Mutating a nanobody against a DUF1330 domain-containing protein

The target is a DUF1330 domain-containing protein from Spongiibacteraceae: MKHYIFAKLNFTEFDWIKSYQENVPDIIEQAGGKILARTHKTEVSEGSCDQPHVILLVEFPSKKSADDFYTSEEYRPYLEARLAGSVSEIHSFAGEDSVGTSS

The starting nanobody, numbered sequentially like the target rather than by an antibody scheme: QVQLQESGGGLVQPGGSLRLSCAASGSTIRGAVVGWYRQAPGKQREPVAISLEDDYIVYAEPVKGRFTISRDNAQNKVYLQMNSLKPEDTAVYYCWLEESRSDDTSWGQGTQVTVSS

The predicted pose of the binder on its target:
Amino acid sequence: MKHYIFAKLNFTEFDWIKSYQENVPDIIEQAGGKILARTHKTEVSEGSCDQPHVILLVEFPSKKSADDFYTSEEYRPYLEARLAGSVSEIHSFAGEDSVGTSS
Amino acid sequence: QVQLQESGGGLVQPGGSLRLSCAASGSTIRGAVVGWYRQAPGKQREPVAISLEDDYIVYAEPVKGRFTISRDNAQNKVYLQMNSLKPEDTAVYYCWLEESRSDDTSWGQGTQVTVSS
Repeated sequence: MKHYIFAKLNFTEFDWIKSYQENVPDIIEQAGGKILARTHKTEVSEGSCDQPHVILLVEFPSKKSADDFYTSEEYRPYLEARLAGSVSEIHSFAGEDSVGTSS
Repeated sequence: QVQLQESGGGLVQPGGSLRLSCAASGSTIRGAVVGWYRQAPGKQREPVAISLEDDYIVYAEPVKGRFTISRDNAQNKVYLQMNSLKPEDTAVYYCWLEESRSDDTSWGQGTQVTVSS
């Protein structure tokens, strides 16, 4: 079952962003992932929430492939830079309709 | 090596405006990451604004809505328009650039901004 990672990123340091954006897409792709959206052009349609700096949506062929990406040695230095230089809200979920599956 | 020279600093009243300019030489700013940092007396240098290679812009929270970064690739300049200035904006402002071919960062000499009555 396909697995999704949704992230709202807010940068608190700036010196890691270029390297991260240049290198992490290939690491995602090597794990079988596909970036569906990576955008700084976001809009707040409803509510009083702050506009994130970047919204990211990634699709993986399975939860295992998403976990393999996240824990990979190749990703580790980028993960550490992102954790140190941003405040993120990250959600992961299966591609399912778990609330509307009655027939 | 890229060389950066800031100008446009000065003394201004609270609520006033200033426009900082940063002239780059030795390479084009096109495709480079450019931005502004500031350092107040006794504090660590902190990020203010960044413009990534695709005109993608991020502002530090204290300046969001008041400051605007822009660039002019034809004149090889980076700008910072500062509006609604507050005493806490008093600092030396540094232009900086991260080269597109390397991770080397270049810094200007800084320009003083003082916001006081």

All structures and binding effects here are computed, and only experiments could confirm them.

Round 1. The nanobody's L52, in CDR2, rests against I17 in a target helix. Is L52Q deleterious to binding?

Prediction: Yes, severely. No reliable binding pose emerges. Glutamine's polar amide is probably a poor partner for the hydrocarbon side chain of I17.

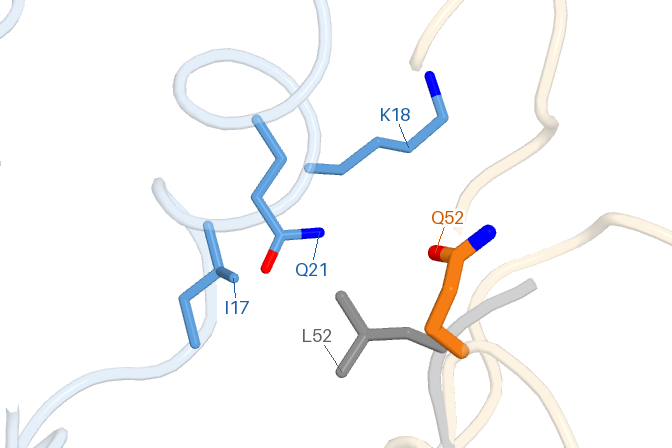
L52Q laid onto the earlier design's pose, with the old side chain gray, the new one orange, and target residues I17, K18 and Q21 blue. Each close-up shows one of several predicted models, with close polar atoms joined by dashes; only those that persist from model to model count as bonds in the text.

Round 2. Y56, also in CDR2, hydrogen-bonds to the target's Q21 and lies against Q21, H40 and V54. Does the Y56I variant gain or lose affinity?

Prediction: It loses a great deal, and cannot be placed on the target with confidence. Isoleucine has neither a hydroxyl nor a long, flat ring, and either loss could matter.

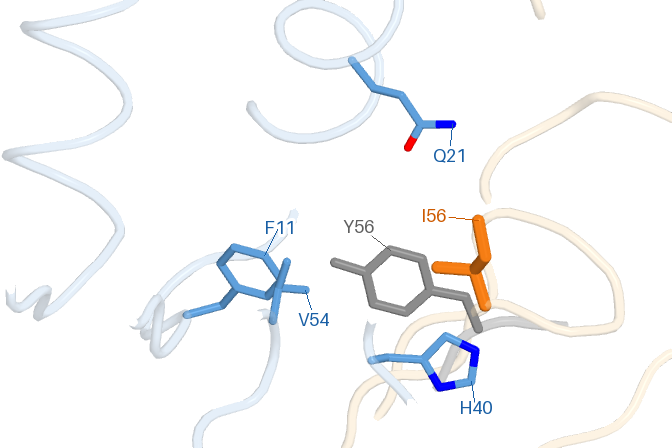
Y56I beside target residues F11, Q21, H40 and V54.

Round 3. V58 in CDR2 sits against the target's F11, F14 and H53. Does V58I improve binding, or is it a liability?

Prediction: It improves binding, and this variant becomes the incumbent, the best design so far. I58 touches the same residues. Its extra carbon probably fills this aromatic patch more snugly while preserving valine's branched shape.

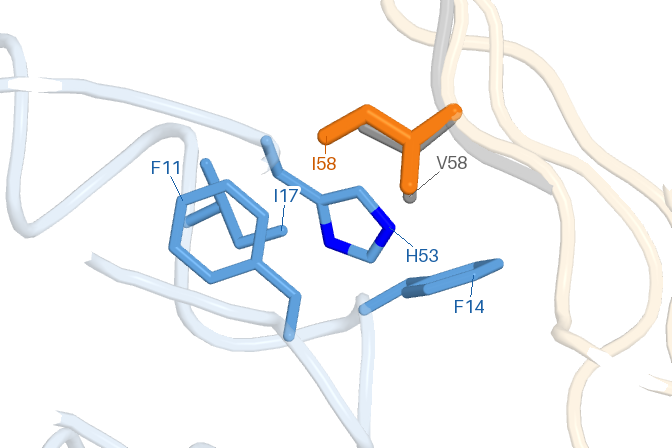
V58I with target residues F11, F14, I17 and H53.

Round 4. In the incumbent, L52 meets the target's I17, and Y56 its Q21, H40 and V54. In CDR3, the S102 backbone hydrogen-bonds to the target's K18, while D103 forms a salt bridge with K18 near the like-charged E22. Do L52F, Y56L, S102G and D103E together reduce binding?

Prediction: Yes, sharply, leaving no dependable pose. The mutations cannot be judged separately here, though round 2 casts suspicion on the loss of Y56.

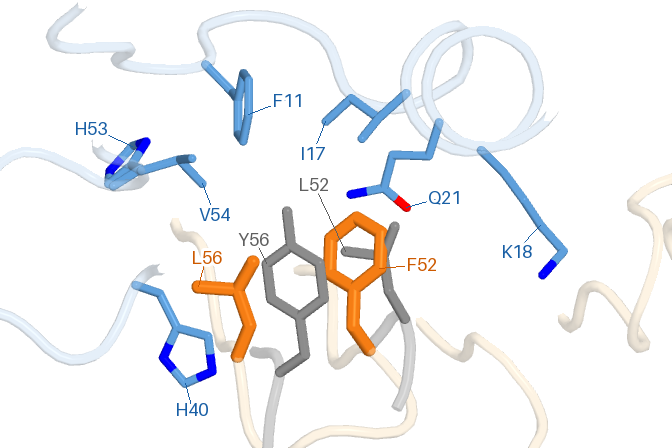
Y56L and L52F among target residues F11, I17, K18, Q21, H40, H53 and V54.

Round 5. Y56 reaches the target's Q21 with a hydrogen bond, and its ring lies by H40 and V54. Is Y56F deleterious?

Prediction: Yes, it is deleterious. F56 keeps H40 and V54 but loses Q21 entirely, and the nanobody's S100 gives up a backbone hydrogen bond to the target's K18. Since only the hydroxyl is removed, the bond to Q21 appears to matter. The milder loss than with isoleucine suggests that the ring helps too.

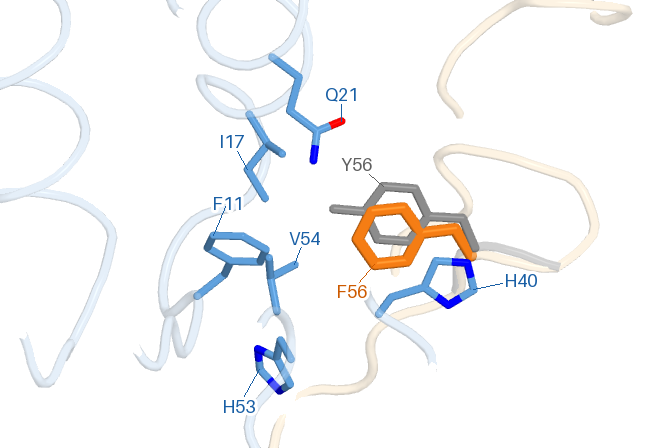
Y56F near target residues I17, Q21, H40 and V54.

Round 6. V33 in CDR1 leans on the target's K18. Does the V33E variant gain or lose affinity?

Prediction: It loses affinity. E33 still touches K18 and hydrogen-bonds to its backbone, and the nanobody's Y37 gains a bond to the backbone of the target's D15. D103 also moves clear of the target's E22. However, E99 and S100 in CDR3 lose their backbone bonds to K18. The longer side chain may disturb how CDR3 settles around the lysine.

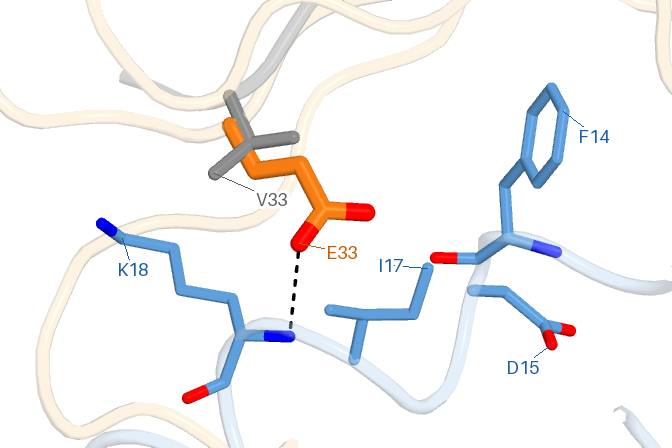
V33E with target residues F14, D15, I17 and K18.

Round 7. The incumbent still has V33 against the target's K18. Does V33M improve binding, or is it a liability?

Prediction: It is a liability. M33 retains K18, and S100 gains a hydrogen bond to the target's E22, but L52 parts from I17, E98 parts from K18, and E99 loses its backbone bond to K18. With charged and nonpolar replacements both faring worse, the likely constraint is size.

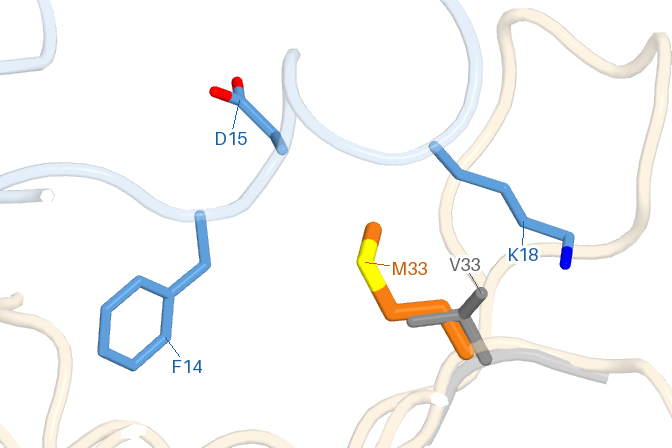
V33M beside target residues F14, D15 and K18.

Round 8. In CDR2, Y56 engages the target's Q21, H40 and V54, I58 meets F11, F14 and H53, and Y59 grazes F14 and H53. The S102 backbone bonds to the target's K18. Do Y56A, I58L, Y59K and S102R together reduce binding?

Prediction: Yes, heavily, and the model finds no convincing complex. Stripping Y56 down to alanine could be enough, so this says little about the other mutations.

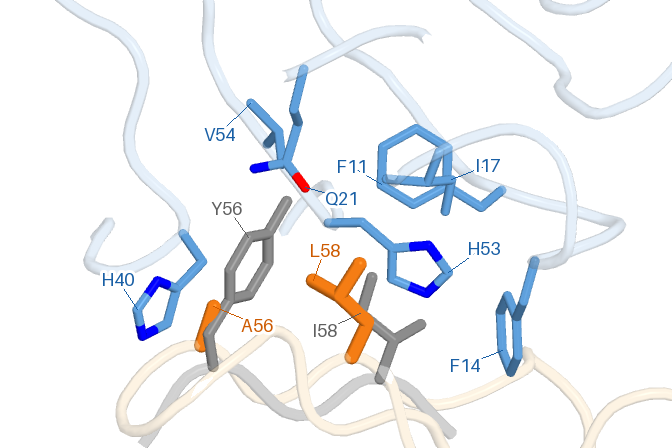
I58L and Y56A near target residues F11, F14, Q21, H40, H53 and V54.

Round 9. L52 supplies a nonpolar contact to the target's I17. Is L52P deleterious?

Prediction: Yes, strongly, with no trustworthy pose. Proline lacks leucine's reach and restricts the backbone, so it may both abandon I17 and distort CDR2.

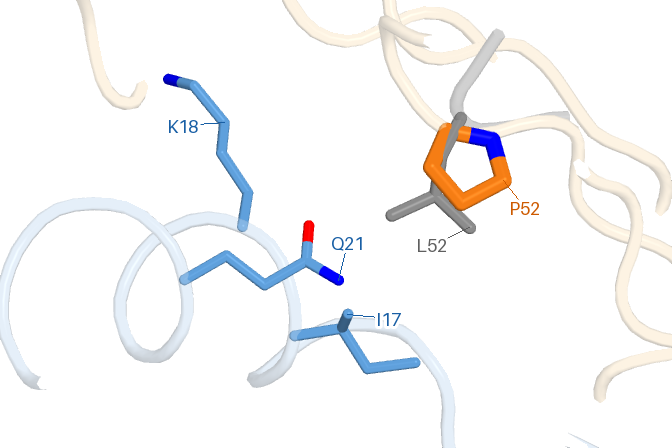
L52P with target residues I17, K18 and Q21.

Round 10. L52 contacts the target's I17, and Y56 its Q21, H40 and V54. In CDR3, W96 brushes the target's F14 and D15, and the S100 backbone bonds to K18. Does a variant with L52S, Y56S, W96Y and S100F gain or lose affinity?

Prediction: It loses much of it, and its placement is uncertain. The serines remove bulk at positions already sensitive to single mutations, which plausibly masks whatever the CDR3 changes do.

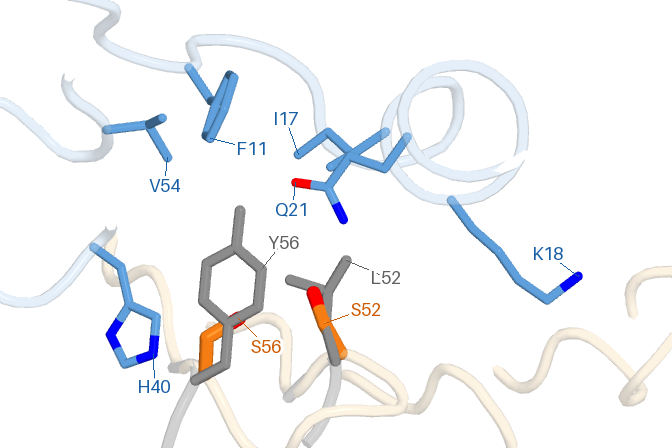
Y56S and L52S laid onto the earlier design's pose, with target residues F11, I17, K18, Q21, H40 and V54.

Round 11. E98 in CDR3 lies against the target's K18 without forming a salt bridge. Does E98I improve binding, or is it a liability?

Prediction: It improves binding, and joins V58I in the incumbent. I98 keeps the K18 contact, although E99 and S100 lose their backbone bonds to that residue. Lysine has a long hydrocarbon stem, which isoleucine may cover better than glutamate does. The change also removes a negative charge near the target's D15.

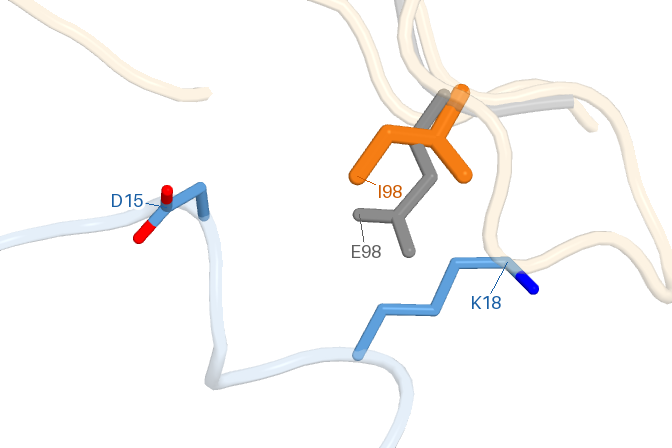
E98I beside target residues D15 and K18.

Round 12. S102 hydrogen-bonds to the target's K18 through its backbone. Does S102G reduce binding?

Prediction: No, binding holds at about the same level, and the incumbent stays. G102 makes the same bond, and E99 and S100 recover theirs without a clear benefit. A backbone interaction need not depend on the side chain, which probably explains the tolerance.

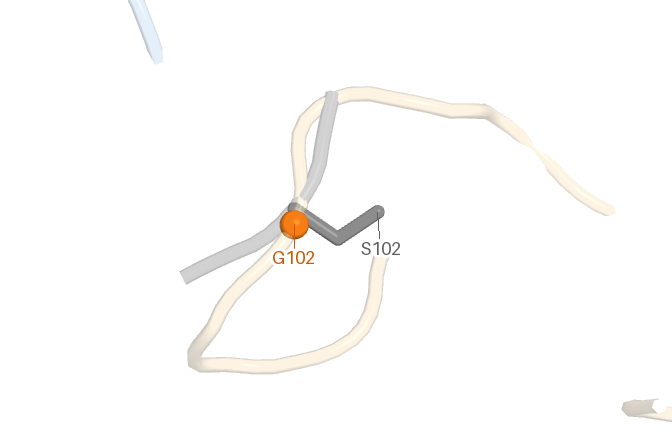
S102G, with no target residue close enough to be drawn.

Round 13. In the incumbent, S100 only skims the target's K18. Is S100F deleterious?

Prediction: No, it is roughly neutral, and is not adopted. F100 makes equally slight contact, while S102 loses its backbone bond to K18. The ring seems to find little target surface to cover.

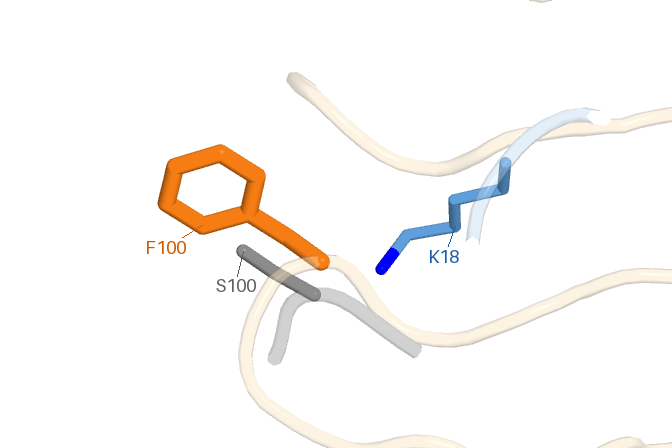
S100F with target residue K18.

Round 14. L52 touches the target's I17, and Y56 its Q21, H40 and V54, while R101 and D103 in CDR3 now make no consistent target contact. Does a variant with L52I, Y56L, R101Q and D103N gain or lose affinity?

Prediction: It loses substantially, and no credible pose is found. The CDR2 mutations are the likelier cause because they alter established contacts, but their shares cannot be separated.

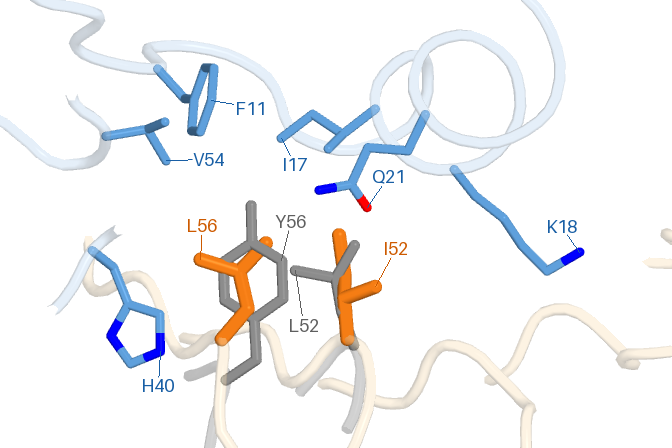
Y56L and L52I among target residues F11, I17, K18, Q21, H40 and V54.

Round 15. With I98 in place, Y56 still bonds to the target's Q21 and touches H40 and V54. Does Y56F improve binding in this background, or is it a liability?

Prediction: It is a liability here too. F56 holds H40 and V54 and lets go of Q21. No other contact is lost this time, which strengthens the case for the hydroxyl.

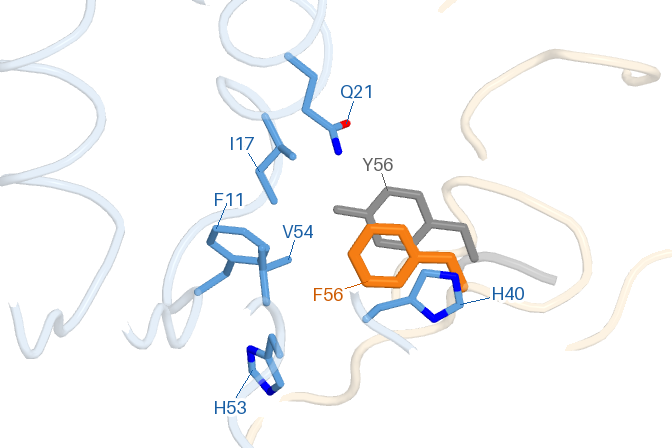
Y56F beside target residues F11, Q21, H40, H53 and V54.

Round 16. I98 rests along the target's K18. Does I98F reduce binding?

Prediction: Yes, by a wide margin. F98 still touches K18, and the nanobody's E53 gains a salt bridge to it, while S102 loses its backbone bond. These contacts hardly explain so large a drop. The rigid ring may be too bulky for a space that suits isoleucine.

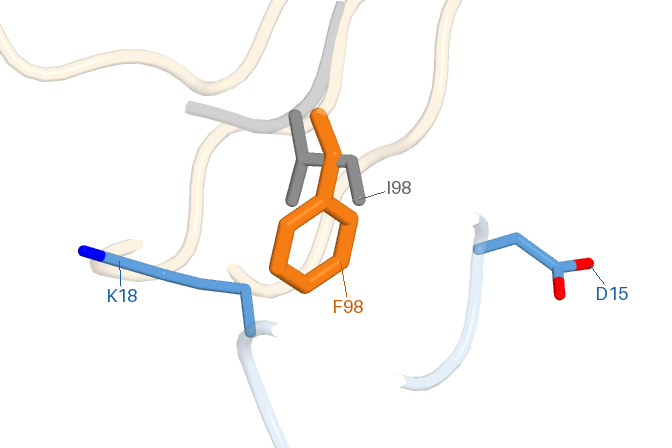
I98F with target residues D15 and K18.

Round 17. Y56 spans the target's Q21, H40 and V54. Is Y56L on its own deleterious?

Prediction: Yes, very. L56 retains only H40. The nanobody's D55 gains a hydrogen bond to H40 and I98 reaches the target's D15, but framework residue P47 leaves the target's E13 and S102 loses its bond to K18. Leucine apparently cannot bridge the site as an aromatic ring does, which could by itself account for rounds 4 and 14.

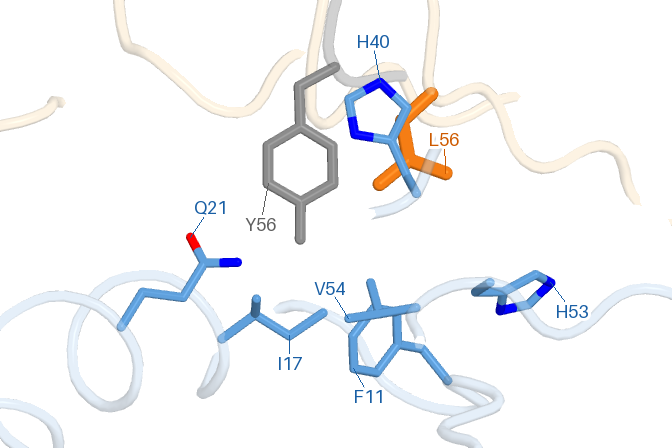
Y56L near target residues I17, Q21, H40 and V54.

Round 18. Y59 in CDR2 makes only glancing contact with the target's F14 and H53. Does the Y59I variant gain or lose affinity?

Prediction: Neither; affinity is about unchanged, and the incumbent keeps its tyrosine. I59 brushes H53 alone. This side chain seems peripheral to the interface.

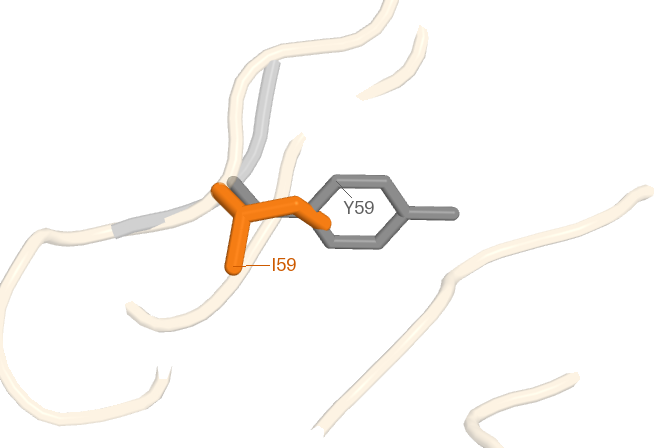
Y59I, with no target residue near enough to be shown.

Round 19. In the incumbent, I50 in CDR2 and W96 in CDR3 both press against the target's F14. S100 skims the target's K18, and the S102 backbone bonds to it. Do I50G, W96Y, S100K and S102G together improve binding, or are they a liability?

Prediction: They improve binding, and all are kept. G50 and Y96 touch F14 only lightly, while the backbones of E99, K100 and G102 all bond to K18. Y59 gains a backbone bond to the target's H53, and I98 reaches D15. Less bulk around F14 may let the nanobody settle closer, but no single mutation can take the credit, and S102G alone was neutral.

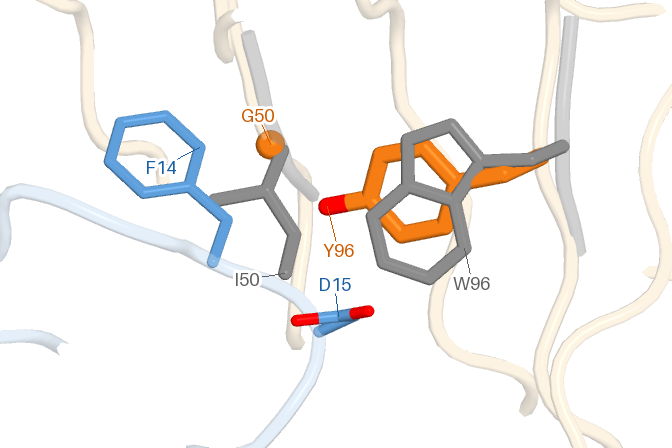
W96Y and I50G beside target residues F14 and D15.

The best design overall comes from round 19 and carries I50G, V58I, W96Y, E98I, S100K and S102G. It is predicted to bind far better than the start, with a confidently modelled interface.

Its sequence: QVQLQESGGGLVQPGGSLRLSCAASGSTIRGAVVGWYRQAPGKQREPVAGSLEDDYIIYAEPVKGRFTISRDNAQNKVYLQMNSLKPEDTAVYYCYLIEKRGDDTSWGQGTQVTVSS

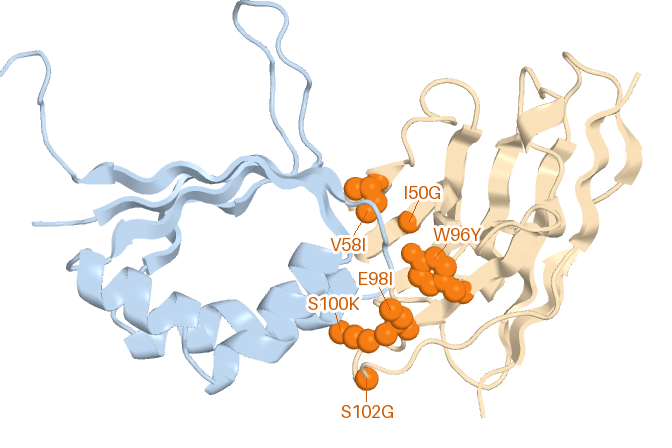
The final complex, with the target pale blue, the nanobody pale orange, and side chains that differ from the start as orange spheres.

Against this target, the predictions favor an interface anchored by CDR2. Position 56 needs tyrosine, with its ring against the target's H40 and V54 and its hydroxyl bonded to Q21. Position 52 does best as leucine against the target's I17, and position 58 prefers isoleucine to valine against F11, F14 and H53.

The other focus is the target's K18. It favors compact nonpolar neighbors, valine at 33 and isoleucine at 98, along with hydrogen bonds from the CDR3 backbone, where positions 100 and 102 tolerate different side chains. In the final model, the nanobody's D103 and D55 also form salt bridges with the target's K18 and K41, and framework residues Y37 and P47 meet the target loop from T12 to F14, though none of these was tested alone. Smaller residues at 50 and 96 are supported only as part of a combination.

The predictions argue against replacing Y56, putting glutamine or proline at 52, lengthening the side chain at 33, or placing phenylalanine at 98. Added hydrogen bonds and salt bridges do not reliably make up for a poorer fit at these positions.